Researcher: An arginine stands out from a strand of our target, a DUF1934 domain-containing protein from Lachnospiraceae.

The target sequence is: MKVKMTMHTRQKYDGDLDSFVLEHSGVLMQRGEQFLLSYFQEGVHHGMKLYPTEGRLEIIRNWKEEEKLLYEGGVRWKVDYETEVGVLPLEFDTAEVDFRNVDFSRGQGEIRLYYTLFQFGQKVAETELSIAISPYSE

The starting nanobody, numbered sequentially rather than by an antibody scheme, is: EVKLVESGGGLVQPGGSLRLSCAASGSTSIFDLMGWYRQTPGKQRDLVADILSDGEAYYGDSVKGRFTISRDNTKNTVYLQMNSLKPEDTAVYYCYGLLAFEAEYWGQGTQVTVSS

Folding the sequences together gives this model.
């Protein structure tokens, strides 16, 4: 089903707070207790796998498994992420993945991710990512 | 025009097997996801199985171990091997595809009837 997705990122870096919002449209598909969300961000495809029962979220650019971003409470995930200027070693030390007011069968729900981001092994930010999903009309 | 064309439906006895095929025509691009839904009269379409372009497959609980989904990306075709068929598998089976990560396509459906 078509959905609207709002991603609100709040980051704390060395005492500074930064915030930005991205809005996408996408296709939400149900796989029993798992959900898939297909969307574009800045012209690049992303697949999101939603595991509400397990408290896990995965984001996979272009469905390239080797570039999977995995978020799950208590998991420190490492991935080498290709950019225009080379490979960026990323790490996500996730405190929590919180699924709220979930009715994804009706295209509704909110996810909140709380994690620490590392680049080249160095802490760069503490991040809260809020993802709000709602039915897309028009 | 992009179209999904199903084949392989029919009448089979309980315990029998069928293989469904769904070929995409009118597209040179590989579908990002292909799958099968089924519907009985008066009910919503239920996911039977789907498969991503990388080969990762998902099965509904009622068909796990009996059905196998596969795809041939060179033919832009998805297959559903249905073994150990039961009367409750009787339904119209619809092919589904996601193209260019955002465009959804449905086949016209093929009837599967499991009856002695």
């Amino acid at each position: 089903m078509k959905v609207k997705m709002t991603m609100h990122t709040r980051q704390k870096y060395d005492g500074d707070l930064d915030s930005f919002v991205l809005e996408h449209s996408g296709v939400l598909m149900q796989r029993g207790e798992q959900f898939l969300l297909s969307y574009f961000q800045e012209g690049v495809h992303h697949g999101m796998k939603l595991y509400p029962t397990e408290g896990r979220l995965e984001i996979i650019r272009n469905w390239k498994e080797e570039e999977k971003l995995l978020y799950e409470g208590g998991v420190r995930w490492k991935v080498d992420y290709e950019t225009e200027v080379g490979v960026l070693p990323l790490e996500f030390d996730t405190a929590e993945v919180d699924f709220r007011n979930v009715d994804f069968s009706r295209g509704q729900g909110e996810i909140r991710l709380y994690y620490t981001l590392f680049q080249f092994g160095q802490k760069v930010a503490e991040t809260e990512l809020s993802i709000a999903i709602s039915p897309y009309s028009e | 025009e992009v179209k999904l064309v199903e084949s392989g439906g029919g009448l089979v006895q309980p315990g029998g097997s069928l293989r469904l095929s769904c070929a995409a025509s009118g597209s040179t691009s590989i579908f990002d996801l292909m799958g099968w839904y089924r519907q009985t009269p008066g009910k919503q379409r239920d996911l039977v199985a789907d498969i991503l372009s990388d080969g990762e497959a998902y099965y509904g609980d009622s068909v796990k171990g009996r059905f196998t989904i596969s795809r041939d990306n060179t033919k832009n075709t998805v297959y559903l091997q249905m073994n150990s068929l039961k009367p409750e598998d009787t339904a119209v089976y619809y092919c589904y595809g996601l193209l260019a990560f955002e465009a959804e396509y449905w086949g016209q459906g093929t009837q599967v009837t499991v009856s002695s």

How do they meet?

Modeller: That arginine, target Arg31, pairs with acidic residues in the binder's CDR2 loop, while CDR3 covers target Val27, Met29 and Phe40. All structures and binding effects here are computed, not measured.

Researcher: The first trial puts threonine in place of Asp50, glutamate in place of Tyr58, tyrosine in place of Phe101 and arginine in place of Glu104. What happens?

Modeller: Asp50 and Tyr58 hold target Arg31, Phe101 meets target Ser38, Phe40 and His45, and Glu104 touches target Val27. Predicted binding is reduced, and no reliable pose emerges. Losing the Asp50 salt bridge may contribute, but the four effects are inseparable.

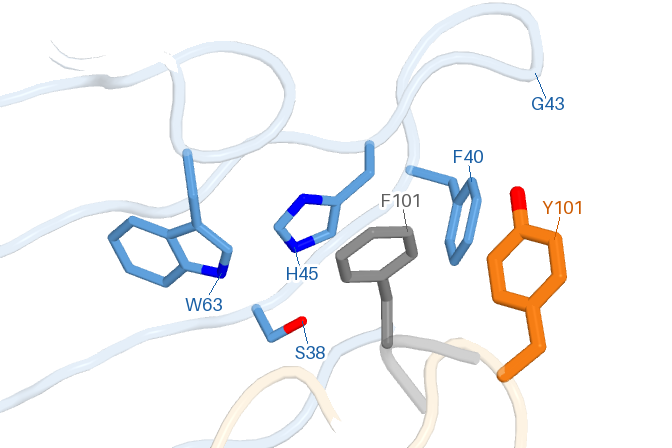
Tyrosine (orange) in place of Phe101 (gray) is overlaid on the parent pose near target Ser38, Phe40 and His45 (blue). In every panel, a dashed line is a polar contact in that particular model; only those that persist from model to model count as bonds in the text.

Researcher: What about isoleucine in place of Phe31, in CDR1?

Modeller: Phe31 has no stable contact with the target. The predicted effect is negative and the pose becomes uncertain, which the contacts don't explain.

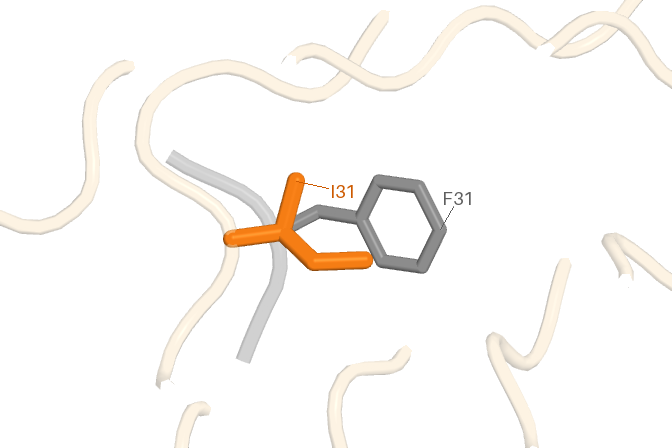
Isoleucine stands in place of binder Phe31.

Researcher: And isoleucine in place of nearby Leu33?

Modeller: Leu33 grazes target Met29 and Leu36. Predicted binding is essentially unchanged. Isoleucine rests against Met29, apparently an equivalent hydrophobic fit, and is not kept.

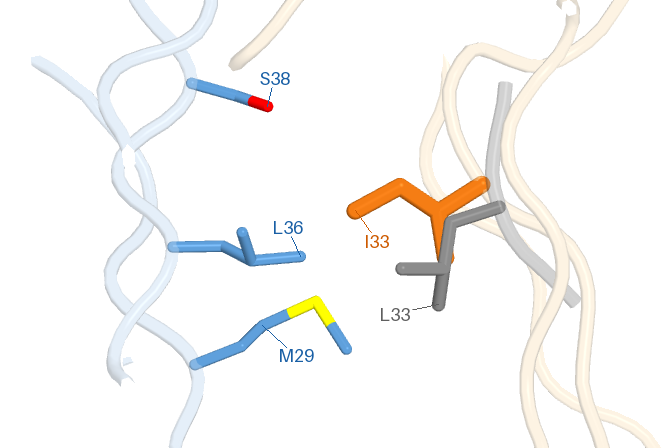
Isoleucine in place of Leu33 appears with target Met29, Leu36 and Ser38.

Researcher: Next come glutamate in place of Asp50, tryptophan in place of Glu56, tyrosine in place of Ala57 and asparagine in place of Phe101.

Modeller: Both original acids pair with target Arg31, Glu56 also with target Lys49. Ala57 brushes Arg31, and Phe101 lies against target Phe40 and His45. This variant is predicted to bind more weakly and has no dependable pose. Disrupted charge pairing is one possible cause.

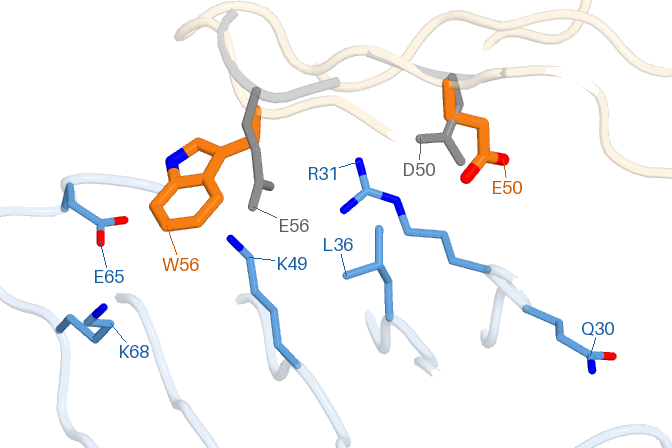
Tryptophan in place of Glu56 and glutamate in place of Asp50 are overlaid on the parent pose near target Arg31 and Lys49.

Researcher: What does proline in place of Ala100 do in CDR3?

Modeller: Ala100 just reaches target Phe40. The predicted effect is about neutral. Proline packs against that ring, and binder Asp32 and Glu102 gain hydrogen bonds, without evident net benefit. Alanine stays.

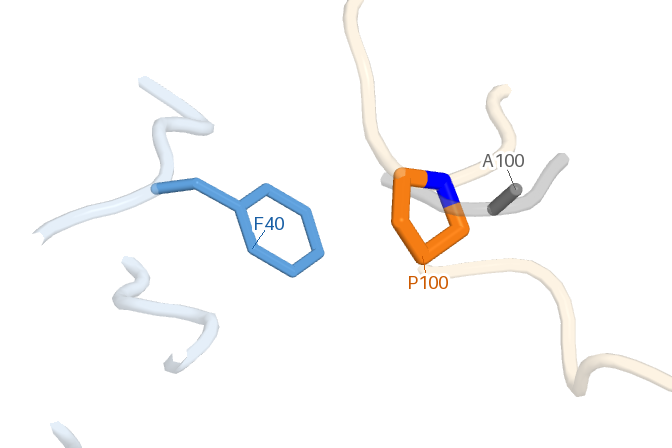
Proline in place of Ala100 sits beside target Phe40.

Researcher: And asparagine in place of Tyr96?

Modeller: This CDR3 tyrosine leans on target Met29. Predicted binding is reduced, with no settled pose. A small polar amide probably covers methionine less well than a ring does.

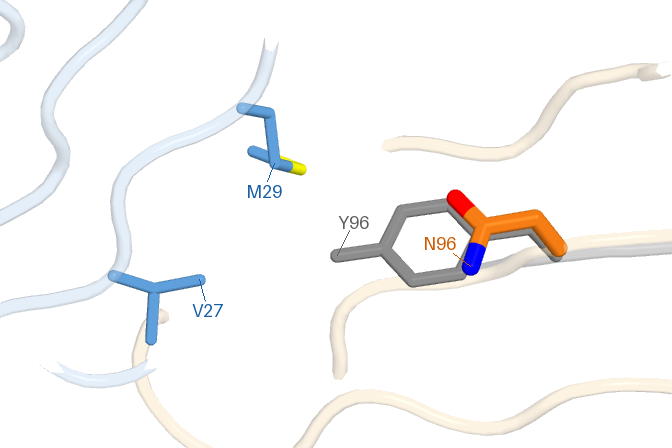
Asparagine in place of Tyr96 appears with target Val27 and Met29.

Researcher: How does leucine in place of Glu56 fare?

Modeller: Glu56 forms salt bridges with target Arg31 and Lys49. The predicted effect is negative, leaving the pose unresolved. Those two positive charges likely need an acidic partner.

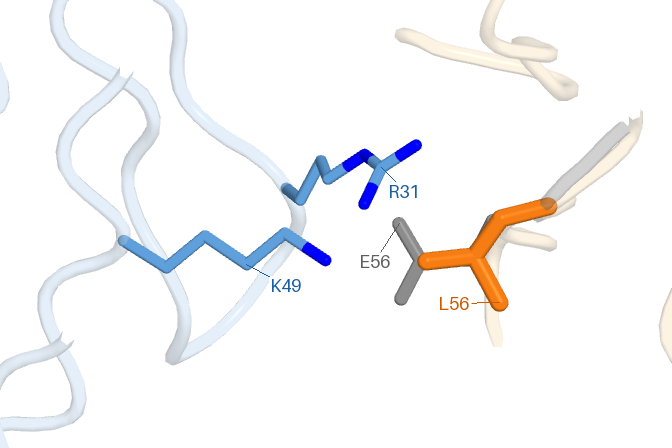
Leucine in place of Glu56 is overlaid on the parent pose beside target Arg31 and Lys49.

Researcher: Now take serine in place of Leu33, phenylalanine in place of Ser53, aspartate in place of Glu56 and isoleucine in place of Ala57.

Modeller: Glu56 has those salt bridges, Leu33 and Ala57 only skim the target, and Ser53 has no consistent partner. Predicted binding is greatly improved, making this the parent sequence.

Ser33 meets target Met29, Phe53 packs against target Trp63, and Ile57 remains peripheral. Asp56 keeps both bridges and adds a backbone hydrogen bond to target Arg31, while binder Tyr58 loses its own bond to that residue. Binder Asp32 gains hydrogen bonds to target Ser38, His45 and Trp63. Aromatic packing and a shorter acid plausibly help, though no mutation is isolated.

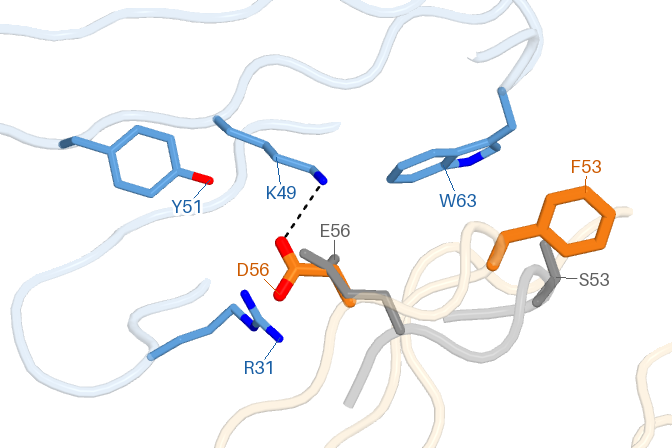
Aspartate in place of Glu56 and phenylalanine in place of Ser53 appear with target Arg31, Lys49 and Trp63.

Researcher: What of tryptophan in place of Asp32, isoleucine in place of both Leu52 and Tyr96, and serine in place of Phe101?

Modeller: Asp32 makes those hydrogen bonds. On the target, Leu52 touches Arg31, Leu36 and Trp63, Tyr96 touches Met29, and Phe101 meets Ser38 and Phe40. The predicted effect is strongly negative. Trp32 packs without the hydrogen bonds, Ile52 loses Trp63, Ile96 loses Met29, and Ser101 retains only Phe40. These losses probably add up.

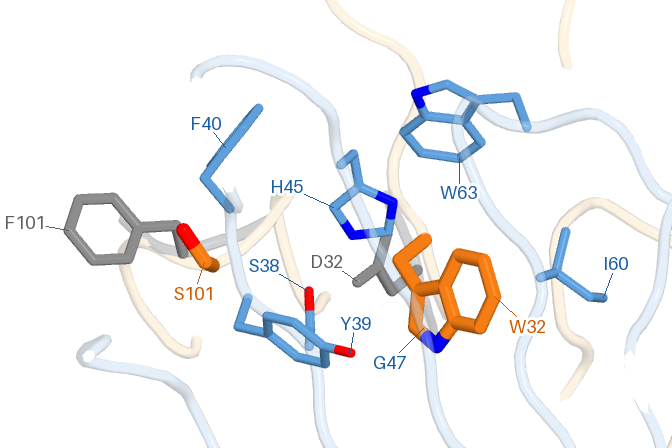
Tryptophan in place of Asp32 and serine in place of Phe101 appear with target Phe40, His45 and Trp63.

Researcher: And aspartate in place of Leu99?

Modeller: This CDR3 leucine makes no lasting target contact. The variant is predicted to bind more tightly and becomes the parent sequence. Asp99 only brushes target Ser38. Binder Glu102 gains a hydrogen bond to the backbone of target Phe40 as binder Phe101 loses its bond to Ser38, so the loop may be resettling.

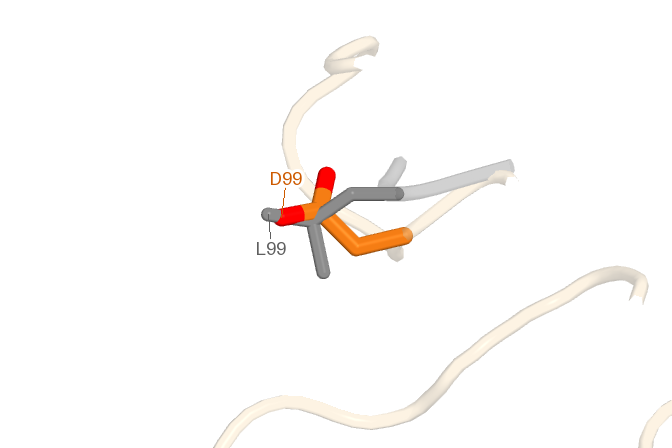
Aspartate stands in place of binder Leu99.

Researcher: What follows from glycine in place of Ala103?

Modeller: Ala103 also lacks a regular partner. Predicted binding is reduced. Glycine grazes target Val27, while binder Tyr37 and Asp50 leave target Met29. Extra flexibility in CDR3 could be responsible.

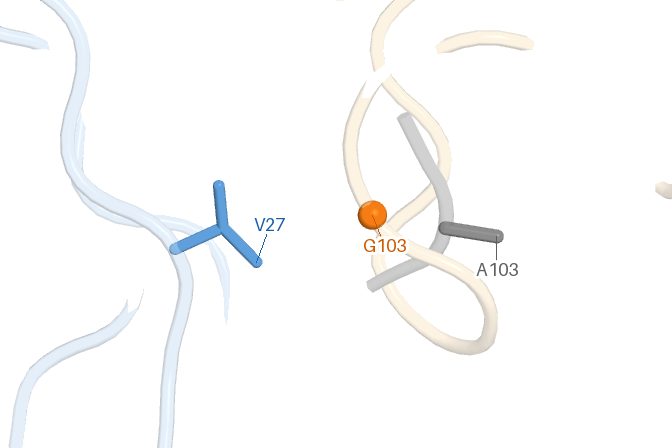
Glycine in place of Ala103 lies near target Val27.

Researcher: How about glutamate in place of Tyr58, alone?

Modeller: This CDR2 ring lies against target Arg31 and Gly32. Predicted binding is sharply reduced, with no trustworthy pose. A negative charge apparently cannot replace tyrosine's packing, even beside arginine.

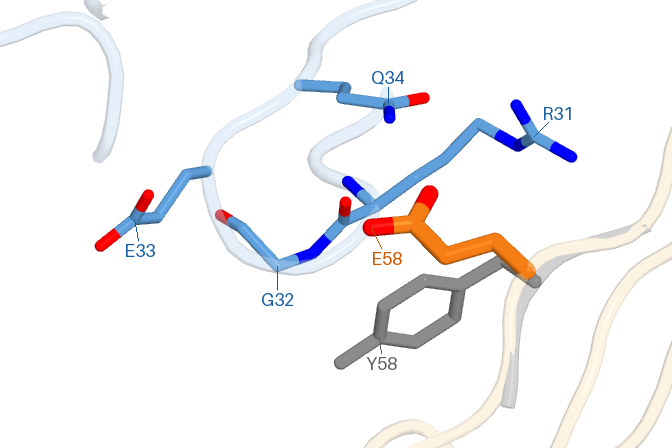
Glutamate in place of Tyr58 is overlaid on the parent pose near target Arg31 and Gly32.

Researcher: What does isoleucine in place of Phe31 do in this parent sequence?

Modeller: Binder Phe31 still has no stable contact. This time predicted binding is improved, and the mutation is carried forward. Ile31 has no partner either, but binder Ile30 now packs against target Trp63, and Asp32 against target Ser38, although Glu102 loses its hydrogen bond. The effect seems indirect and dependent on the intervening mutations.

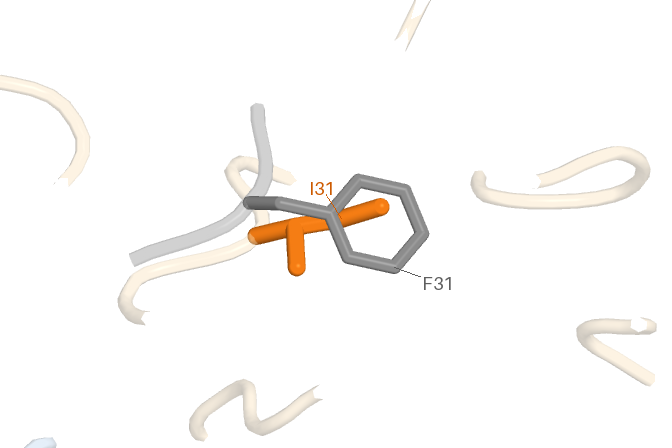
Isoleucine is shown in place of binder Phe31.

Researcher: Consider phenylalanine in place of Ser29, asparagine in place of Asp32, methionine in place of Leu52 and leucine in place of Ala100.

Modeller: Binder Ser29 has no firm contact. On the target, Asp32 bonds to Ser38, His45 and Trp63, Leu52 touches Arg31, Leu36 and Trp63, and Ala100 fits against Ser38 through Phe40. The variant is predicted to bind much more weakly and cannot be placed reliably. Lost charge or crowding might explain it.

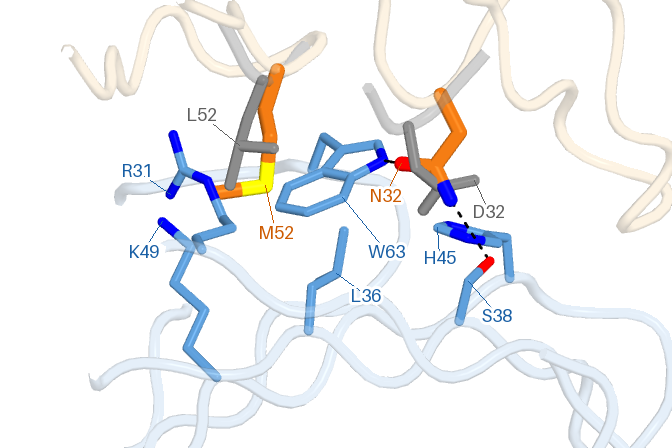
Asparagine in place of Asp32 and methionine in place of Leu52 appear with target Arg31, His45 and Trp63.

Researcher: And phenylalanine in place of Tyr58?

Modeller: Tyr58 still covers target Arg31 and Gly32. The predicted effect is strongly negative, with no clear pose. The hydroxyl seems to matter, although the parent's contacts don't show why.

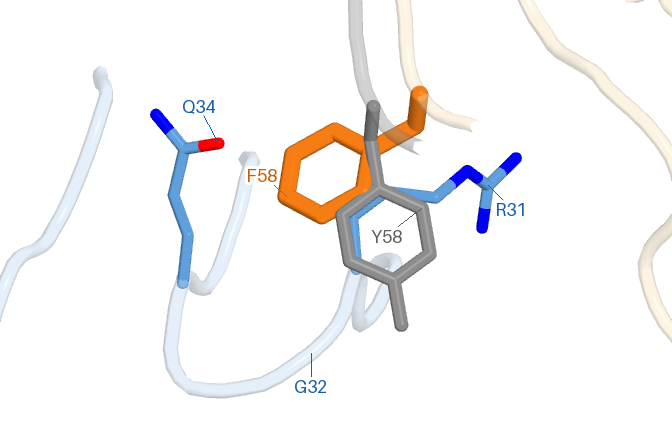
Phenylalanine in place of Tyr58 appears with target Arg31, Gly32 and Gln34.

Researcher: What about tyrosine in place of Asp32?

Modeller: Asp32 hydrogen-bonds to target Ser38, His45 and Trp63. Predicted binding is greatly reduced. Tyrosine touches all three but bonds to none, and binder Leu52 and Asp54 lose Trp63. The pocket likely suits a compact carboxylate.

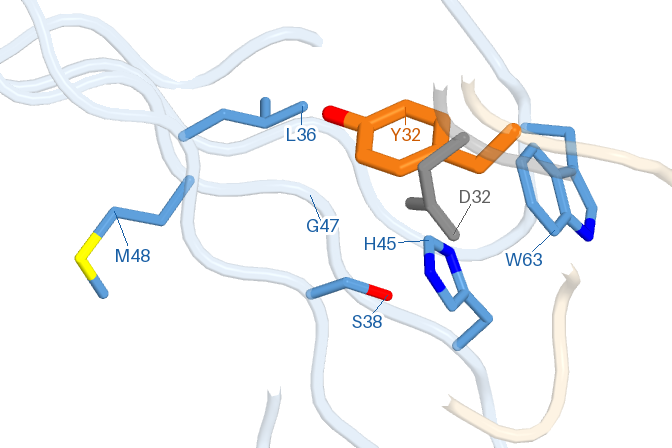
Tyrosine in place of Asp32 sits among target Ser38, His45 and Trp63.

Researcher: Which design is best overall?

Modeller: The one carrying Ile31, Ser33, Phe53, Asp56, Ile57 and Asp99, predicted to bind far more tightly than the start.

Its sequence is: EVKLVESGGGLVQPGGSLRLSCAASGSTSIIDSMGWYRQTPGKQRDLVADILFDGDIYYGDSVKGRFTISRDNTKNTVYLQMNSLKPEDTAVYYCYGLDAFEAEYWGQGTQVTVSS

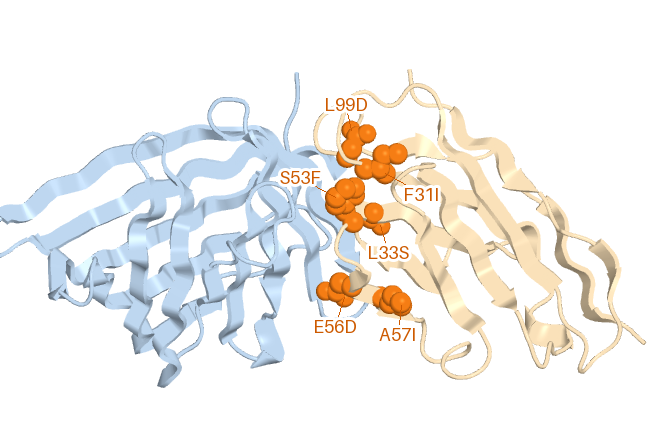
The final complex shows the target in pale blue and the binder in pale orange, with mutated side chains as orange spheres.

Researcher: So what does this target want from a binder?

Modeller: The predictions favor acids at binder positions 50 and 56, facing the target's Arg31 and Lys49, and aspartate at 32, bonding to target Ser38, His45 and Trp63. Around these, they favor hydrophobic packing: Leu52 and Phe53 on target Trp63, Tyr96 on target Met29, and Phe101 on target Phe40, though only Tyr96 is tested alone. Position 58 wants tyrosine, hydroxyl included. They disfavor bulky rings at 32, uncharged side chains at 56 and glycine at 103. Positions with little contact, such as 31, need judging afresh in each parent sequence.